Mutating a minibinder against hydrogenase maturation factor HypA

The target is HypA from the Haloarculaceae, or possibly one domain of it, a member of a protein family that helps deliver nickel to hydrogenases. Its binding site has two parts: a strand near the C-terminus, with backbone groups available for pairing, and an adjoining, largely helical surface that includes the N-terminus.

Target sequence: MHEFSIAAQILDTAREHAEEEGASYVTRLEIEVGEASHVNPRQLETCMDAAKTDTIAAQATVEIETAAPYAECACGWRGEPAVAENALVYAPDLTCPSCGERIDLAGGDSCRLMSLTVSDEVSDTEESADERESGETA

The starting binder, 70 residues long: PPPPPRRVRVLAELDPDRITAARLHRAQPRLVAAMTEAERREFYRLVEAQDGDGLFRLFQRVRRRMRAAQ

Every structure and outcome described here is a computational prediction, assessed where the two proteins meet, and none is a measurement. Each variant is made from the best design so far, called the parent, and compared with it. Mutations are always in the binder.

1. L14D puts aspartate in a binder loop, where the leucine nestles among target I6, Q9, I10, C111 and R112 and shares a backbone hydrogen bond with C111. Once L14D is introduced, the binder is predicted to hold the target more loosely. The variant cannot be placed reliably, so its contacts are unknown. A likely explanation is that a carboxylate sheds its water at a cost that this partly hydrophobic pocket cannot repay.

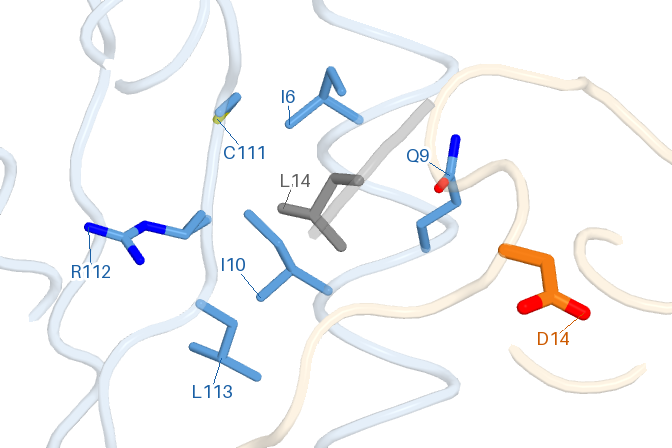
L14D, overlaid on the parent's pose, with the old side chain in gray, the new one in orange and target I6, Q9, I10, C111, R112 and L113 in blue. The close-ups each come from a single predicted structure, whose polar contacts are dashed; some don't hold up in repeat predictions, and the text doesn't count them.

2. L11I alters the binder's second strand, where the leucine pairs through its backbone with target L113 and M114 and also rests against M114. What L11I produces in the model is essentially unaltered binding. Isoleucine keeps the backbone hydrogen bonds but gives up the packing, which suggests that the strand pairing matters more here than the exact shape of the side chain.

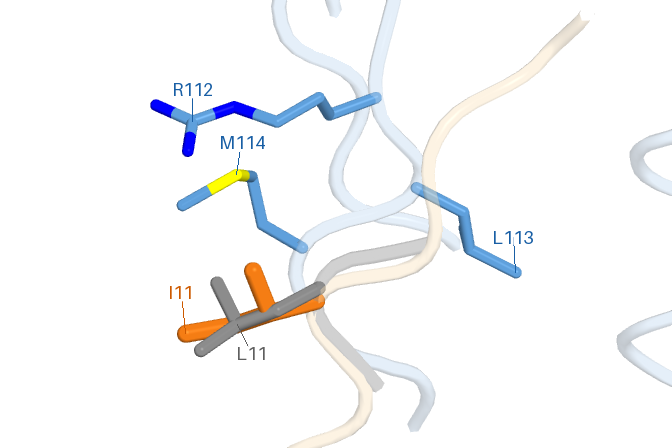
L11I beside target R112, L113 and M114.

3. R26K exchanges one positive residue for another in the binder's first helix. The arginine lies against target D12 and forms a salt bridge with it, close to the like charge of target R15. The R26K change is predicted to hurt binding. No dependable bound arrangement emerges to show what lysine does. Charge alone is apparently insufficient, perhaps because arginine's flat guanidinium group meets a carboxylate with a reach and geometry that lysine lacks.

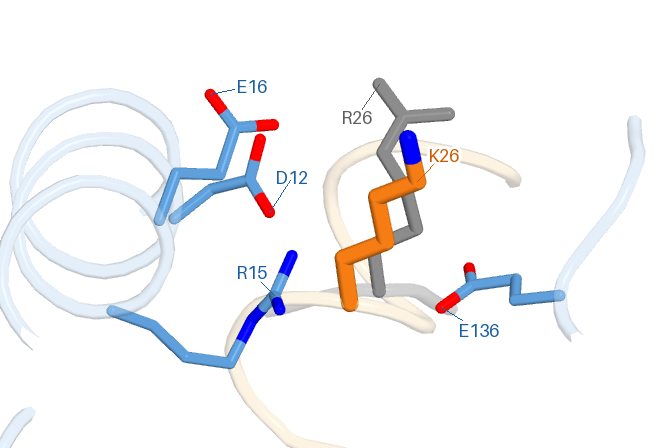
R26K with target D12, R15, E16 and E136.

4. R7K makes the same exchange in the binder's first strand, where the arginine forms a salt bridge with target E30 and both touches and hydrogen-bonds to target S115. Relative to the parent, R7K is expected to bind about the same. Lysine loses the hydrogen bond but retains the salt bridge and the packing, while binder E13 gains contact with target S110. Unlike position 26, this position seems content with either positive side chain.

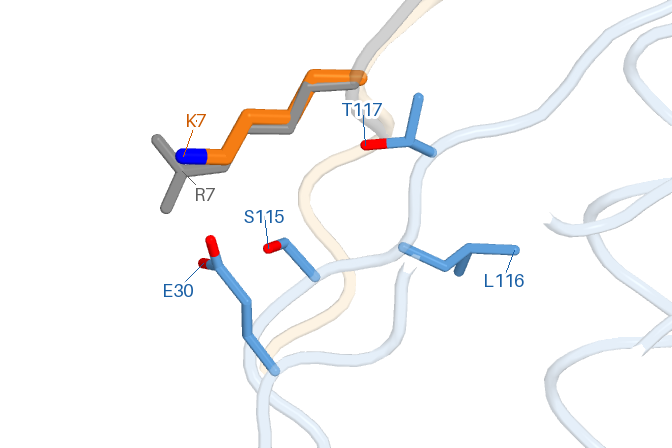
R7K with target E30, S115, L116 and T117.

5. P2K places lysine in the binder's N-terminal loop, where the proline leans on target E121. With P2K in place, the binder is predicted to bind much as before. Lysine finds no lasting partner, and binder R63 loses its packing against target A50. An opposite charge nearby does not guarantee a salt bridge, and here the chain end is probably too mobile to hold one.

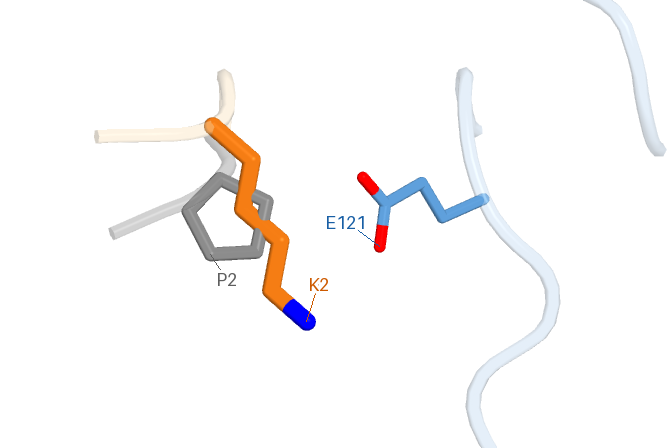
P2K and target E121.

6. R23Q removes a charge from the binder's first helix, where the arginine lies across target A8, Q9 and D12. What R23Q produces is tighter predicted binding, and this variant becomes the parent. Glutamine only grazes target Q9 and D12, so the contacts do not explain the gain. One possibility is that a shorter, neutral side chain is easier to accommodate between the two helices.

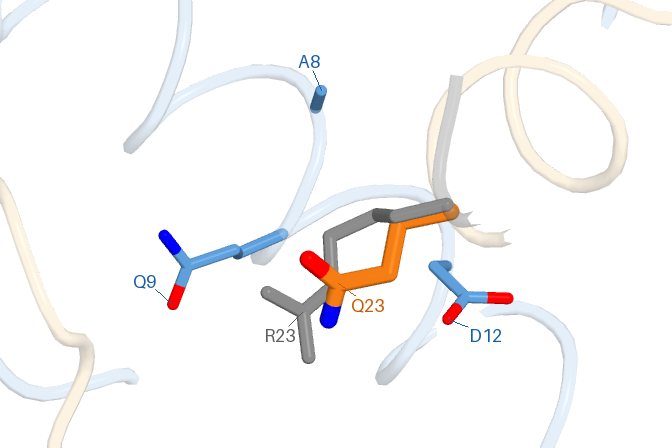
R23Q facing target A8, Q9 and D12.

7. A12P introduces proline into the binder's second strand, at an alanine whose backbone hydrogen-bonds to that of target L113. The A12P change is computed to hurt binding severely. The model cannot settle on a trustworthy complex, but general chemistry offers a likely reason. Proline has no amide hydrogen to donate and its ring restricts the backbone, so it could disrupt the pairing between binder and target strands.

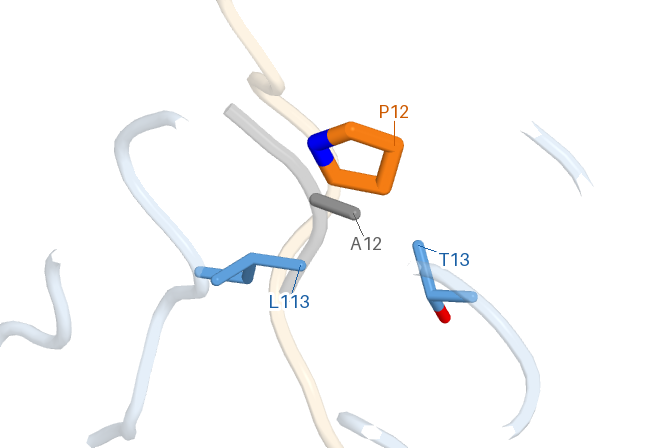
A12P with target T13 and L113.

8. R9P puts proline in the binder's first strand, replacing an arginine that only brushes target M114 and S115. Relative to the parent, R9P is predicted to bind about equally well. Proline makes the same faint contacts. The contrast with position 12 probably arises because the backbone at position 9 is not hydrogen-bonded to the target, so the cost of a proline depends on which backbone groups are in use.

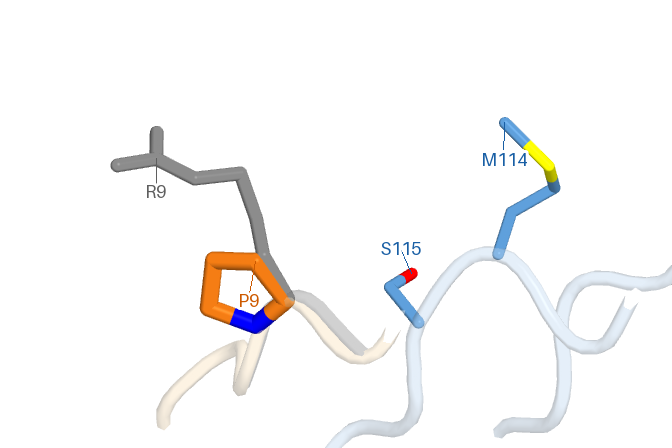
R9P beside target M114 and S115.

9. R6Y brings an aromatic ring to the binder's first strand. The arginine forms a salt bridge with target E21 and hydrogen-bonds to its backbone, while also packing and pairing backbones with target V118. Once R6Y is made, modelled binding stays about where it was. Tyrosine preserves the V118 interactions and meets E21 through packing and a hydrogen bond, and binder Q23 settles against target D12. These contacts may offset the lost salt bridge.

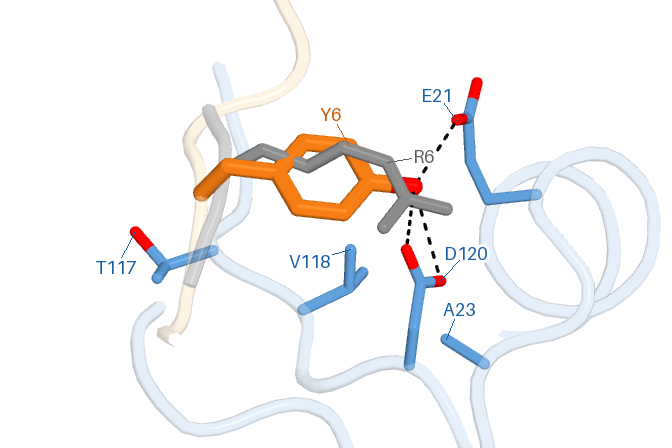
R6Y with target E21, A23, T117, V118 and D120.

10. L31Q places a polar amide in the binder's second helix, where the leucine scarcely reaches target D54. What L31Q produces is much tighter predicted binding, and it joins R23Q in the parent. Glutamine hydrogen-bonds to the backbone of target T53. Nearby, binder R30 gains packing against target D54, while binder Q28 loses its hydrogen bond to the backbone of target A51. An amide plausibly suits this polar target loop because it can engage backbone groups that a leucine side chain cannot.

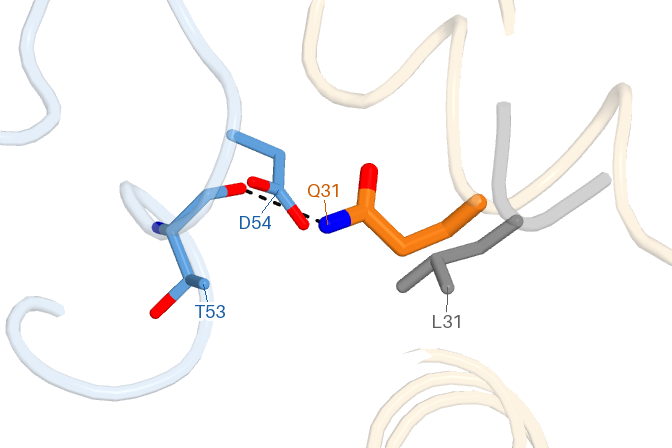
L31Q beside target T53 and D54.

11. R63G removes a side chain from the binder's fourth helix, one that touches target A50 and hydrogen-bonds to its backbone. The R63G change is roughly neutral for predicted binding. Glycine makes no persistent contact, and the surroundings adjust: binder Q23 meets target Q9, binder M66 meets target D54, and binder Q28 regains its bond to target A51. These gains may compensate. Binder Q31 also loses its bond to target T53, a caution against attributing the whole benefit of L31Q to that bond.

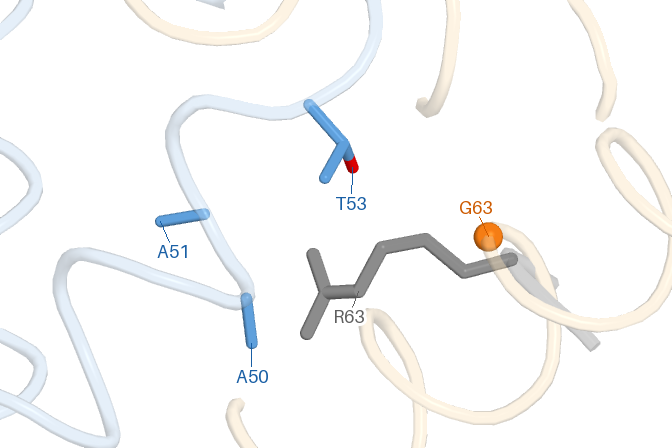
R63G with target A50, A51 and T53.

12. V8M lengthens a side chain in the binder's first strand, where the valine sits against target E21 and L116 and pairs with the L116 backbone. Relative to the parent, V8M is expected to bind much the same. Methionine keeps these interactions and also reaches target H17 and V118. The wider contact may be balanced by the cost of holding a flexible side chain still.

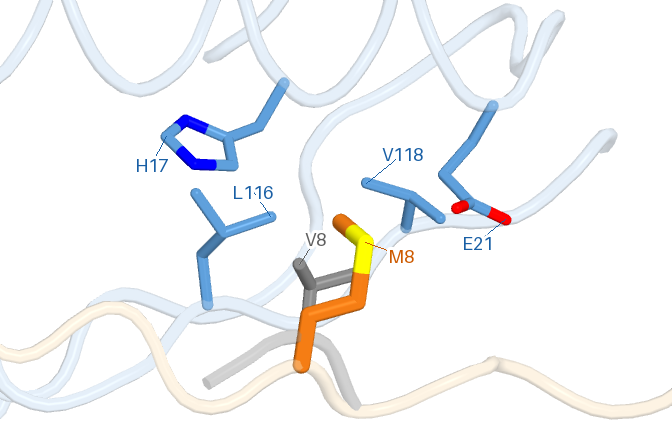
V8M among target H17, E21, L116 and V118.

13. L55F enlarges a hydrophobic residue in the binder's fourth helix, where the leucine presses against target F4. With L55F in place, the binder is predicted to bind far more loosely. Phenylalanine still touches F4, while binder Q28 regains its bond to target A51 and binder E13 loses contact with target S110. These shifts do not account for so large a loss. Since binder L24, F56 and F59 also gather around target F4, a rigid ring may crowd an already close fit.

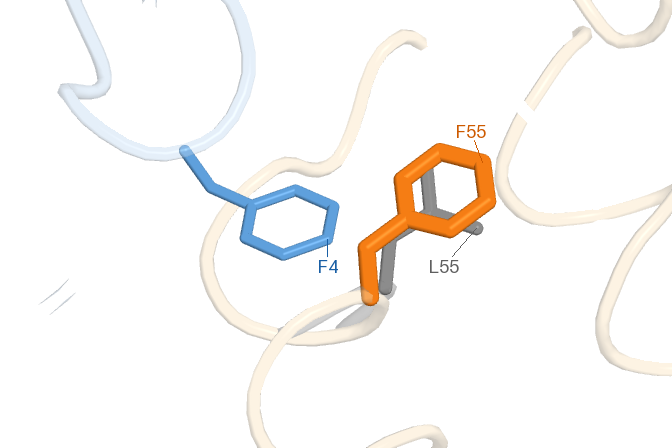
L55F next to target F4.

14. G52F adds a ring about one turn earlier in the same helix, where the glycine makes only glancing contact with target M1 and F4. What G52F produces in the model is tighter binding, and the mutation is carried into the parent. Phenylalanine packs against target M1, F4 and S5. Binder Q31 gains a hydrogen bond to the backbone of target A51, although binder E13 and I19 lose their packing with target S110 and S5, respectively. The ring probably fills space that glycine left empty, whereas position 55 was already well filled.

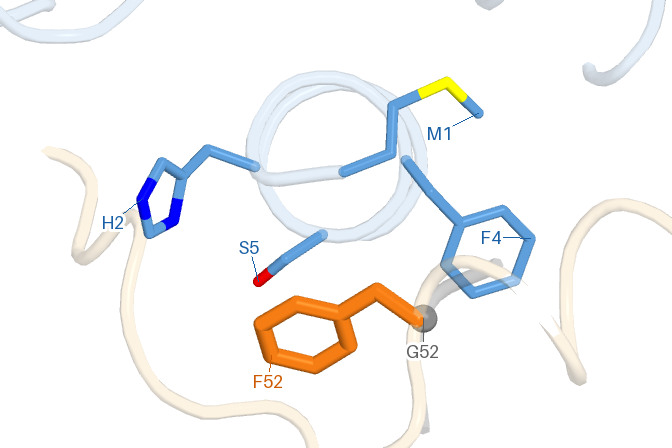
G52F with target M1, H2, F4 and S5.

15. L11M returns to the second-strand leucine that rests on target M114 and pairs with the backbones of target L113 and M114. The L11M change is predicted to be about neutral for binding. Methionine preserves all of this, though binder R7 slips away from target S115. Together with L11I, the result suggests that several hydrophobic side chains will serve as long as the backbone stays paired.

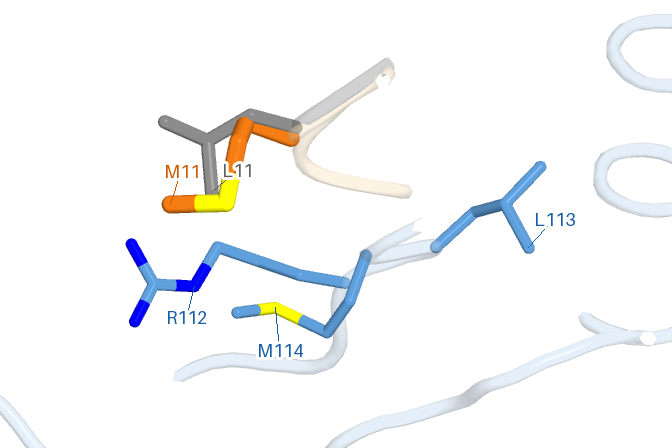
L11M beside target R112, L113 and M114.

16. V8I adds a carbon to the first-strand valine that contacts target E21 and L116. Relative to the parent, V8I is computed to bind about the same. Isoleucine keeps those contacts and the backbone bond to L116 and extends to target V118, while binder E13 recovers its packing with target S110. As with methionine, the extra contact seems to add little to what valine supplies.

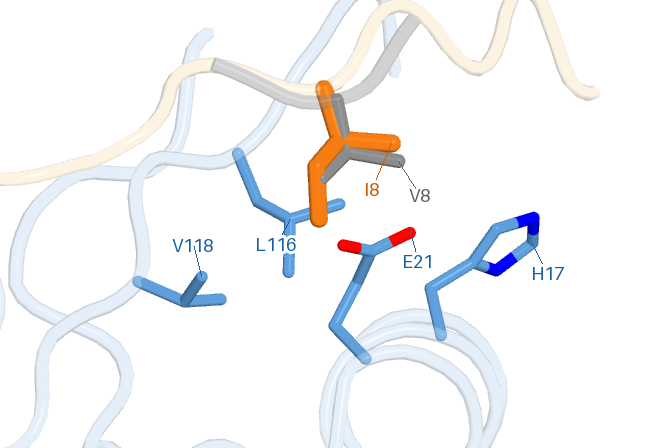
V8I among target H17, E21, L116 and V118.

17. I19V shortens a binder loop residue that lies against target A8. Once I19V is made, the binder is predicted to bind essentially as before. Valine contacts target S5 instead, binder L24 takes up the contact with target A8, and binder P3 meets target D120. The packing appears to be redistributed with little net effect, and the parent stands.

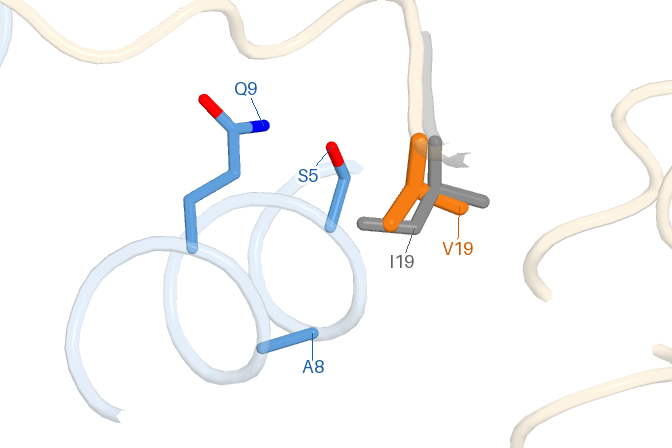
I19V with target S5, A8 and Q9.

The best design carries R23Q, L31Q and G52F. Its interface is modelled with confidence, and it is predicted to bind far better than the starting design.

Final sequence: PPPPPRRVRVLAELDPDRITAAQLHRAQPRQVAAMTEAERREFYRLVEAQDFDGLFRLFQRVRRRMRAAQ

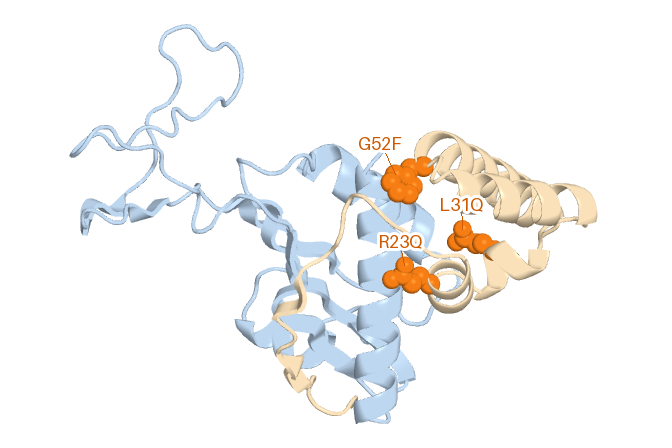
The whole final complex, with the target in pale blue, the binder in pale orange and the side chains changed by R23Q, L31Q and G52F as orange spheres.

Along the target's strand, the predictions favor an intact backbone pairing, with binder positions 6, 8, 10, 11, 12 and 14 hydrogen-bonded to the stretch from target C111 to V118. Several side chains here have latitude: arginine or tyrosine at 6, either arginine or lysine at 7 opposite target E30, and medium-sized hydrophobic residues at 8 and 11. Proline is tolerated at 9 but is best avoided at 12, where the backbone takes part in the pairing.

On the helical surface, the predictions are more selective about side chains. They favor leucine over aspartate at binder position 14, against target I6 and I10, and arginine over lysine at 26, against target D12. Glutamine is preferred to arginine at 23, and strongly preferred to leucine at 31, where it can reach the backbone of target A51 and T53. Around target F4, they favor a hydrophobic cluster of binder L24, F52, L55, F56 and F59, with an aromatic ring at 52, where there appears to be room, and leucine rather than the bulkier phenylalanine at 55.